Engineer: A phenylalanine stands out from a strand of the target, a DNA mismatch repair protein from Microbacterium, possibly just one domain of it. The binder is a nanobody, numbered sequentially along its chain.

Target: MSILMEGPPVSEAVRLLPVGAGLWRVLDAAGRALGHLATREDGARFAALRFHAASAGFREVGTFWSAAEAVECLRLSR

Starting design: EVQLVESGGGLVQAGESLRLSCAASGSDSRIYIMGWYRQPPGKQREGVAAIFNDGNAEYAESVKGRFAISKANAKNTVYLQMNSLRPEDTAVYYCKVLTSRSLYWGQGTQVTVSS

Predicted starting complex, target first:
Amino acid sequence: MSILMEGPPVSEAVRLLPVGAGLWRVLDAAGRALGHLATREDGARFAALRFHAASAGFREVGTFWSAAEAVECLRLSR
Amino acid sequence: EVQLVESGGGLVQAGESLRLSCAASGSDSRIYIMGWYRQPPGKQREGVAAIFNDGNAEYAESVKGRFAISKANAKNTVYLQMNSLRPEDTAVYYCKVLTSRSLYWGQGTQVTVSS
Repeated sequence: MSILMEGPPVSEAVRLLPVGAGLWRVLDAAGRALGHLATREDGARFAALRFHAASAGFREVGTFWSAAEAVECLRLSR
Repeated sequence: EVQLVESGGGLVQAGESLRLSCAASGSDSRIYIMGWYRQPPGKQREGVAAIFNDGNAEYAESVKGRFAISKANAKNTVYLQMNSLRPEDTAVYYCKVLTSRSLYWGQGTQVTVSS
């Protein structure tokens, strides 16, 4: 049974782990971190963020009109 | 707009410590991630440490056990405690902050570690 997580609707292929107001860690089915999802100031758009834990680096990959699109960007772009 | 004010850089001898500070001021945007990058002479900028809104911290492998990142939520300020400094830690250190509005960079502060 998948853990129900608060957050915007996304594919069941990923889990969103809340890590602060408006910020989620995006995990794949195996629990591996794909990146982060953040709400934008306008409340309507979502930022896809790539984080490399080994180097402590984070970058914005793009801004999207839906959480599902932002998450899919993280899944397909490595 | 968010403005980042960095401080605490300087010249120290190997083995000594420094503490960097970066205060974020400006808009009422939510701060999501605060972190530090560095650019050693003649090299690409690299990540050093990041702290998330929930207090979870991540470190580059080369600084684990020597550097500690922390934040003061009420002041929107991130700190980098750098212990056991080595000449290879010599770099311009940059604060980087992700908010609900945008990504922001500080102008950088020089850290020079002499042998």

What surrounds that residue?

Analyst: It is the target's F58, part of a hydrophobic surface with L23, A38, L49 and F51, bordered by polar T39, R40, E41, R59 and E60. Every structure and outcome here is computed, not measured. Each design is compared with the parent sequence, the best so far.

Engineer: Statement: S29I with G35L would impair recognition of the target. True?

Analyst: True, the prediction is far worse. These CDR1 residues originally graze the target's E41 and F58, respectively. With larger hydrophobic side chains at both positions, no reliable complex emerges, and this design cannot separate their effects.

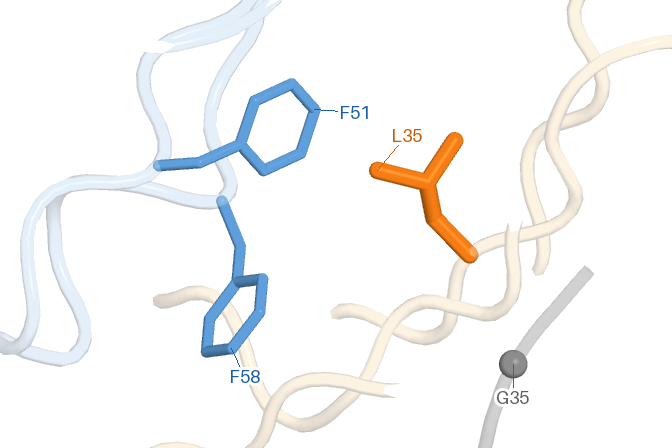
G35L near target F51 and F58, with the old side chain gray, the new one orange and target residues blue. Only one of the repeated predictions is pictured each time, with dashes for its possible hydrogen bonds; the text follows the consensus of the predictions, so the two can differ.

Engineer: True or false: L98F would boost affinity.

Analyst: True, predicted affinity rises greatly. In CDR3, leucine rests against the target's L49 and F58. Phenylalanine keeps both and reaches A38 and A47, probably filling the hydrophobic surface more completely. Binder I33 also gains target L49, and binder T99 hydrogen-bonds to the target's R40 backbone. This becomes the parent sequence.

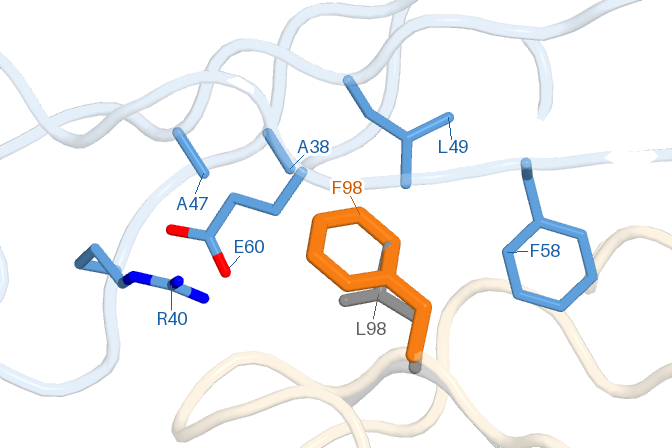
L98F among target A38, A47, L49 and F58.

Engineer: After N53L and L103E, does binding go down?

Analyst: Yes, predicted binding falls sharply. CDR2 position 53 goes from skimming the target's V19 to A21 and L23 to resting on G20. In CDR3, E103 trades contact with target R59 for a hydrogen bond to the E60 backbone, but lies near E60's negative charge. Binder R30, I33 and F98 also lose contacts. Either mutation could be responsible.

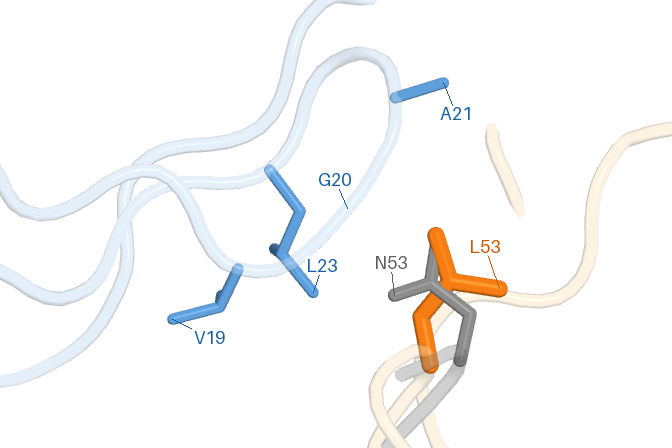
N53L beside target V19, G20, A21 and L23.

Engineer: Does S102G help or hurt?

Analyst: It hurts badly in the prediction, leaving no dependable binding mode. This CDR3 serine only brushes the target's R40, so its contacts do not explain the result.

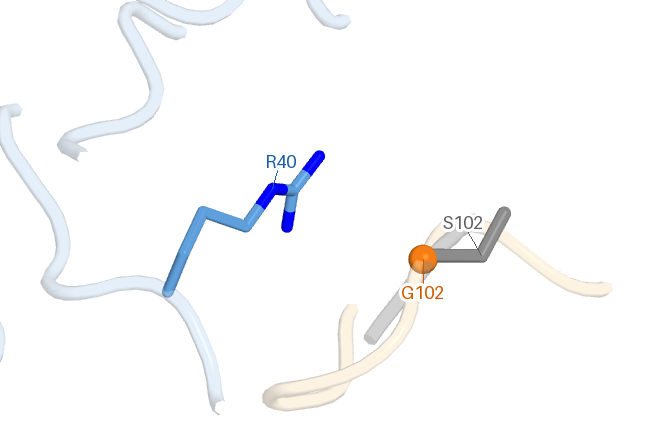
S102G near target R40, overlaid on the parent's pose.

Engineer: Statement: N53H, F98I and R101D together would impair recognition. True?

Analyst: True, modelled recognition is far poorer, with no trustworthy placement. Binder N53 and R101 make only glancing contacts, R101 with the target's R40 and E41. Losing the broad ring at 98 is a plausible cause, but it is not isolated.

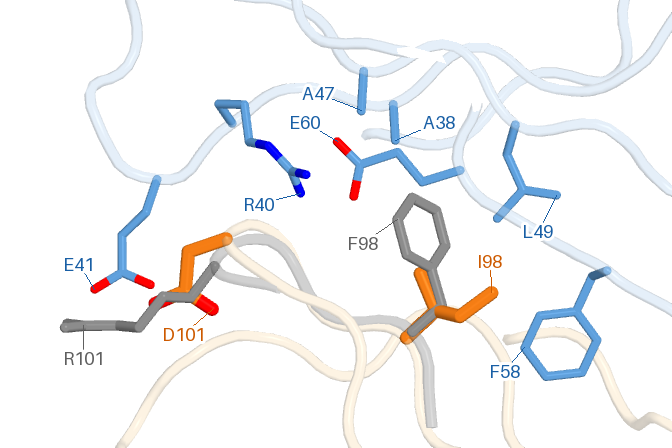
F98I and R101D overlaid on the parent's pose, near target R40, E41, L49 and F58.

Engineer: True or false: I33L would boost affinity.

Analyst: False; expected affinity drops steeply, and the pose becomes uncertain. This CDR1 isoleucine nestles against the target's L49 and F58. Leucine is just as large but branches farther from the backbone, so shape seems to matter as well as hydrophobicity.

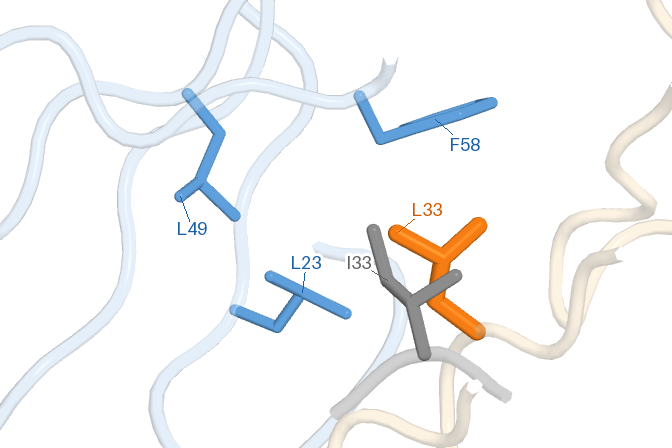
I33L beside target L23, L49 and F58.

Engineer: Does Y32I weaken binding?

Analyst: Yes, greatly, by prediction; no convincing complex forms. This CDR1 tyrosine lies across the target's G22, L23 and A38 and hydrogen-bonds to T39, including its backbone. Isoleucine has neither ring nor hydroxyl, so it probably serves neither role well.

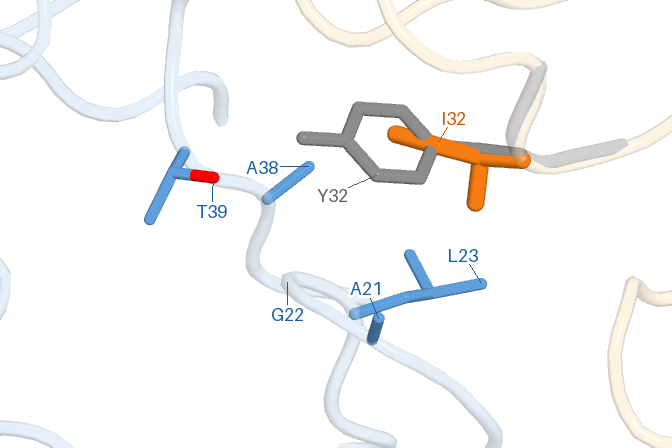
Y32I overlaid on the parent's pose, near target G22, L23, A38 and T39.

Engineer: Does G35L alone help or hurt?

Analyst: It hurts severely in the model, which finds no settled pose. Glycine sits at the fringe of the target's F58, and leucine may crowd that ring or neighboring binder residues. It could account for the earlier result with S29I by itself.

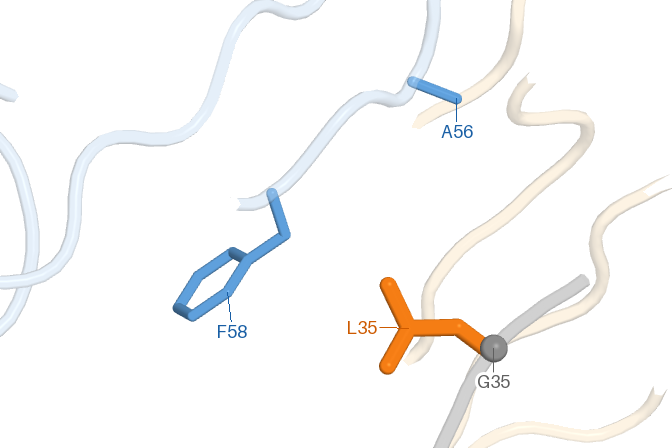
G35L beside target A56 and F58.

Engineer: Statement: E58R in the binder would impair recognition. True?

Analyst: True, computed recognition is much worse, without a reliable pose. This CDR2 glutamate leans on the target's F51. Arginine reverses the charge, perhaps unfavorably with the target's R25 nearby, though that is an inference.

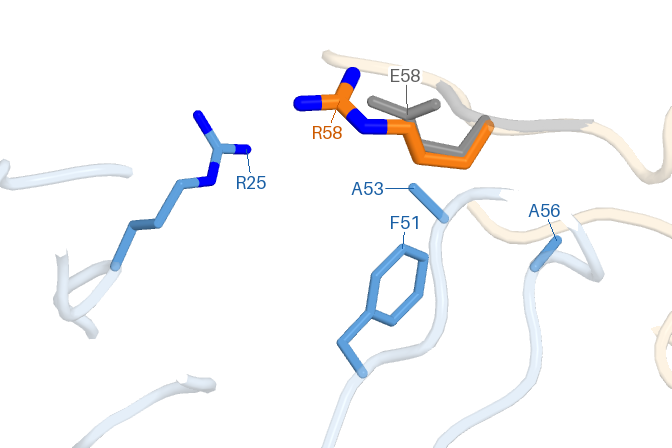
E58R overlaid on the parent's pose, near target R25, F51 and A53.

Engineer: True or false: A50E would boost affinity.

Analyst: False; predicted affinity plunges, and the binder has no clear placement. This CDR2 alanine tucks against the target's F51 and F58. Glutamate would likely bury a larger, charged group beside those rings.

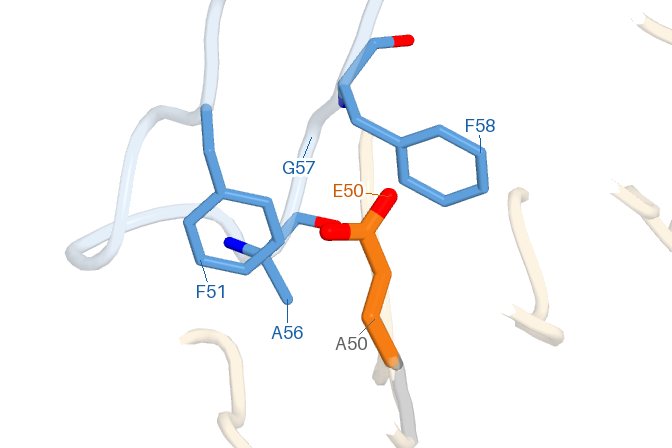
A50E overlaid on the parent's pose, near target F51 and F58.

Engineer: After S100G, does binding go down?

Analyst: Yes, the prediction is far weaker and gives no credible complex. This CDR3 serine hydrogen-bonds to the target's R40 and E41, partly through its backbone. Glycine removes the hydroxyl and may loosen the backbone that supplies the other bonds.

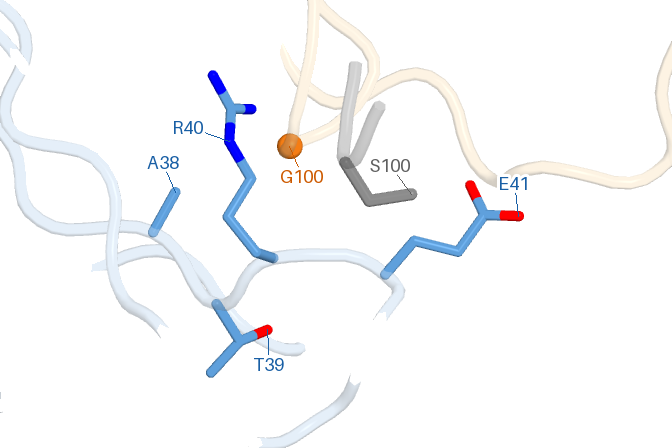
S100G overlaid on the parent's pose, near target R40 and E41.

Engineer: Do E58K, Y59F and R101E help or hurt?

Analyst: Together they hurt heavily, with no firm pose predicted. Binder E58 contacts target F51, while binder Y59 skims A53, A54 and A56, and R101 skims R40 and E41. Lysine echoes the positive charge of E58R, but any of these mutations may contribute.

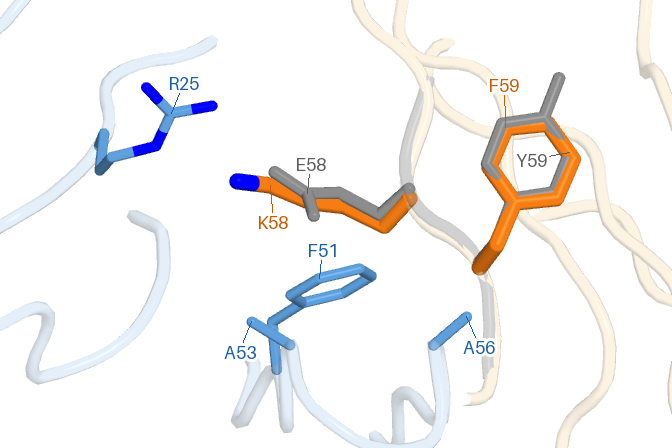
E58K and Y59F overlaid on the parent's pose, near target R25, F51, A53 and A56.

Engineer: Statement: R30A, Y32F and F98L would impair recognition. True?

Analyst: True, modelled recognition is far worse and the arrangement unreliable. The mutations remove the CDR1 arginine lying on target A21, the tyrosine hydroxyl available to T39, and the ring reaching A38 and A47. Their separate costs are unresolved here.

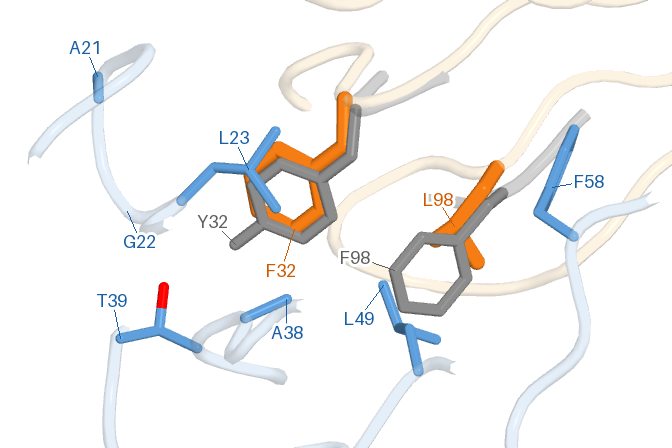
Y32F and F98L near target L23, A38, T39, L49 and F58.

Engineer: True or false: N53L, F98Y and T99H would boost affinity.

Analyst: False; expected affinity falls a long way, with no stable placement. Tyrosine adds a hydroxyl where binder F98 meets hydrophobic residues, and histidine might disturb the backbone bond from position 99 to target R40. With N53L also present, no single cause stands out.

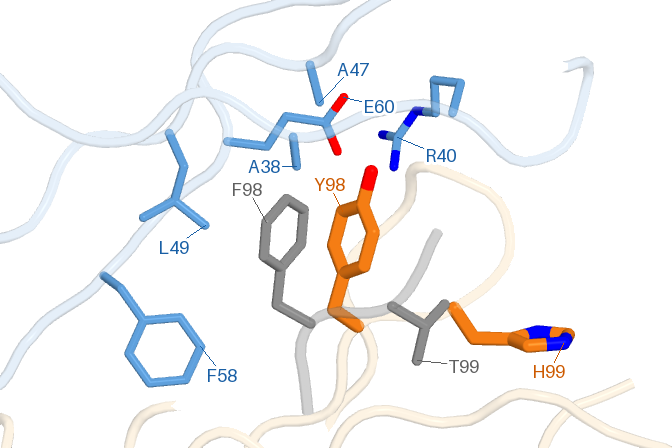
F98Y and T99H overlaid on the parent's pose, near target R40, A47, L49 and F58.

Engineer: After R101S, S102G and L103E, does binding go down?

Analyst: No, predicted binding goes up instead. Binder positions 101 and 102 still touch the target only lightly. E103 retains contact with target R59, settles against E60 and hydrogen-bonds to its backbone, while binder F98 also reaches E60. S102G and L103E each appear in much poorer designs, so their effects seem to depend on the surrounding sequence. All three enter the parent sequence.

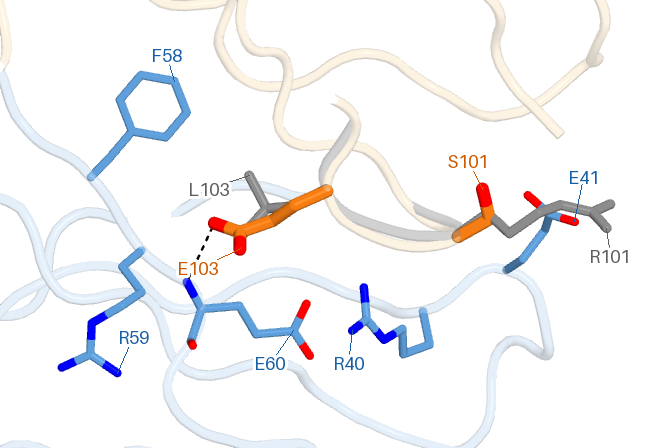
L103E and R101S near target R40, E41, R59 and E60.

Engineer: Does F98L help or hurt now?

Analyst: It hurts, according to the prediction. Leucine keeps the target's L49 and F58 and touches R59, but gives up A38, A47 and E60. Binder I33 loses target L49, and A50 loses F51. This reversal supports the value of the ring, so F98 stays.

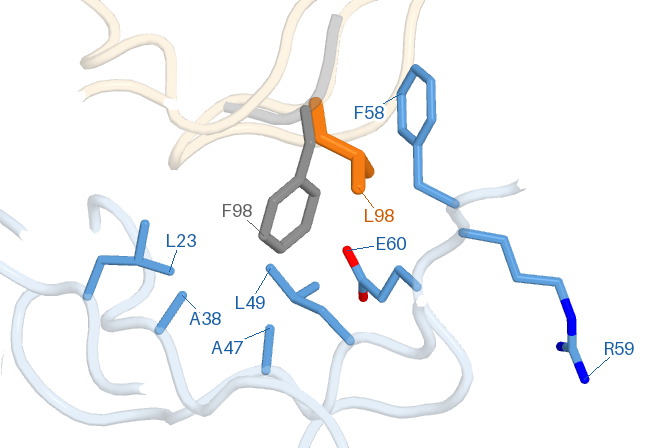
F98L among target A38, A47, L49, F58 and E60.

Engineer: Statement: A57T with E58Y would impair recognition. True?

Analyst: Not true; recognition is predicted to improve. CDR2 position 57 has no steady target contact before or after. Binder Y58 keeps target F51 and adds A53, a plausible fit for an aromatic ring, although its effect is not isolated. Binder F52 gains target L23 and S101 takes over T99's bond to R40, while binder A50 loses F51 and E61 loses its backbone bond to A54. Both mutations join the parent sequence.

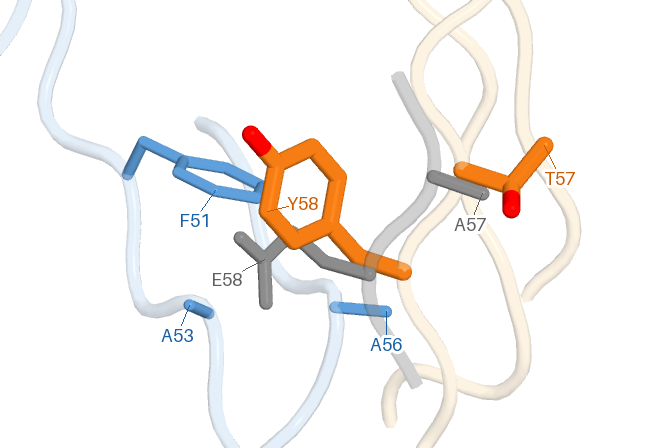
E58Y and A57T near target F51, A53 and A56.

Engineer: True or false: Y58F with Y59D would boost affinity.

Analyst: False; computed affinity stays about level. The binder's new phenylalanine covers target F51 and A53 as tyrosine does, suggesting the hydroxyl is dispensable. Aspartate at 59 remains peripheral. Binder E61 and T99 regain their backbone bonds, while S100 and S101 lose theirs to target R40. The parent sequence stands.

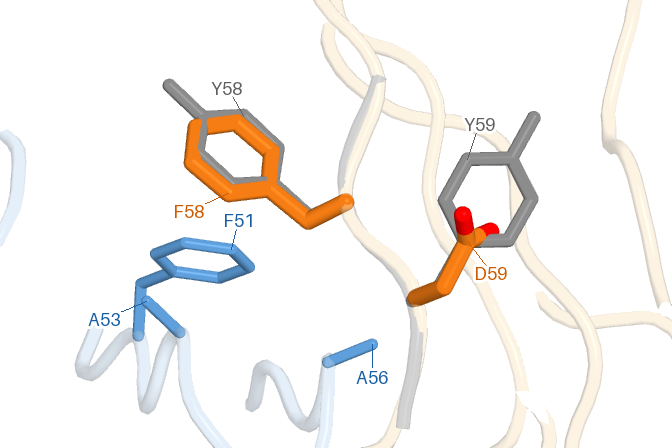
Y58F and Y59D near target F51, A53 and A56.

Engineer: Do Y32D and S101D weaken binding?

Analyst: Yes, predicted binding drops sharply. Binder D32 keeps only target L23, losing G22, A38 and the bonds to T39. D101 loses its bond to target R40 and its contact with E41, whose charge may repel it. Binder S29 and S100 also lose bonds to E41, and F98 loses A47. Both mutations may contribute.

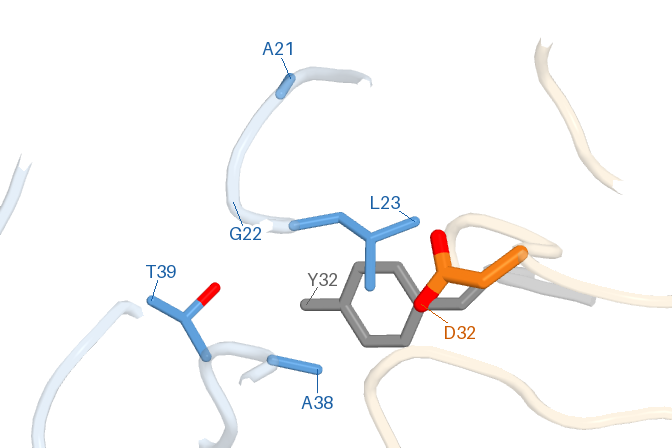
Y32D near target G22, L23, A38 and T39.

Engineer: Which design is best overall?

Analyst: The one carrying A57T, E58Y, L98F, R101S, S102G and L103E. Its predicted binding is far better than the starting design's, and its interface is modelled with confidence.

Final design: EVQLVESGGGLVQAGESLRLSCAASGSDSRIYIMGWYRQPPGKQREGVAAIFNDGNTYYAESVKGRFAISKANAKNTVYLQMNSLRPEDTAVYYCKVFTSSGEYWGQGTQVTVSS

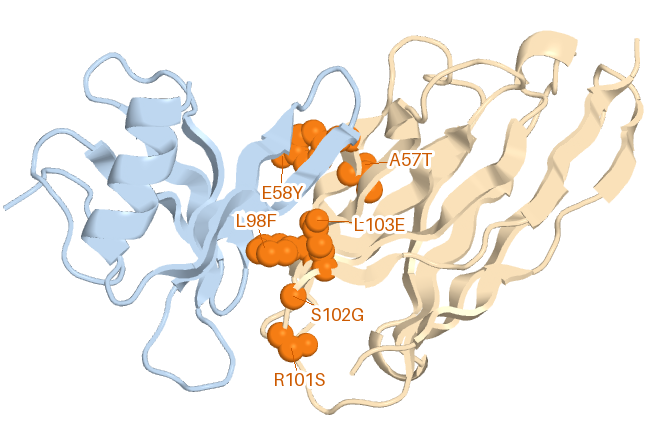
The final complex, with the target pale blue, the binder pale orange and side chains that differ from the start as orange spheres.

Engineer: What does this target want from a binder?

Analyst: The predictions favor close hydrophobic coverage of the target's L49 and F58, with phenylalanine at binder position 98, isoleucine at 33 and small residues at 35 and 50. Binder Y37 and K96 also contact that F58 and hydrogen-bond to its backbone. Target F51 appears to suit aromatic neighbors at binder 52 and 58.

At the edges, they favor binder Y32 for both packing and bonding to target T39, and S100 for bonding to R40 and E41. Binder S101, G102 and E103 are supported as a set, with E103 reaching the target's E60 backbone.

They argue against bulk at binder 35, glutamate at 50, positive charge at 58, glycine at 100, and losing the ring at 32 or 98. Acidic residues at 101 are also suspect, though they appear only alongside other mutations.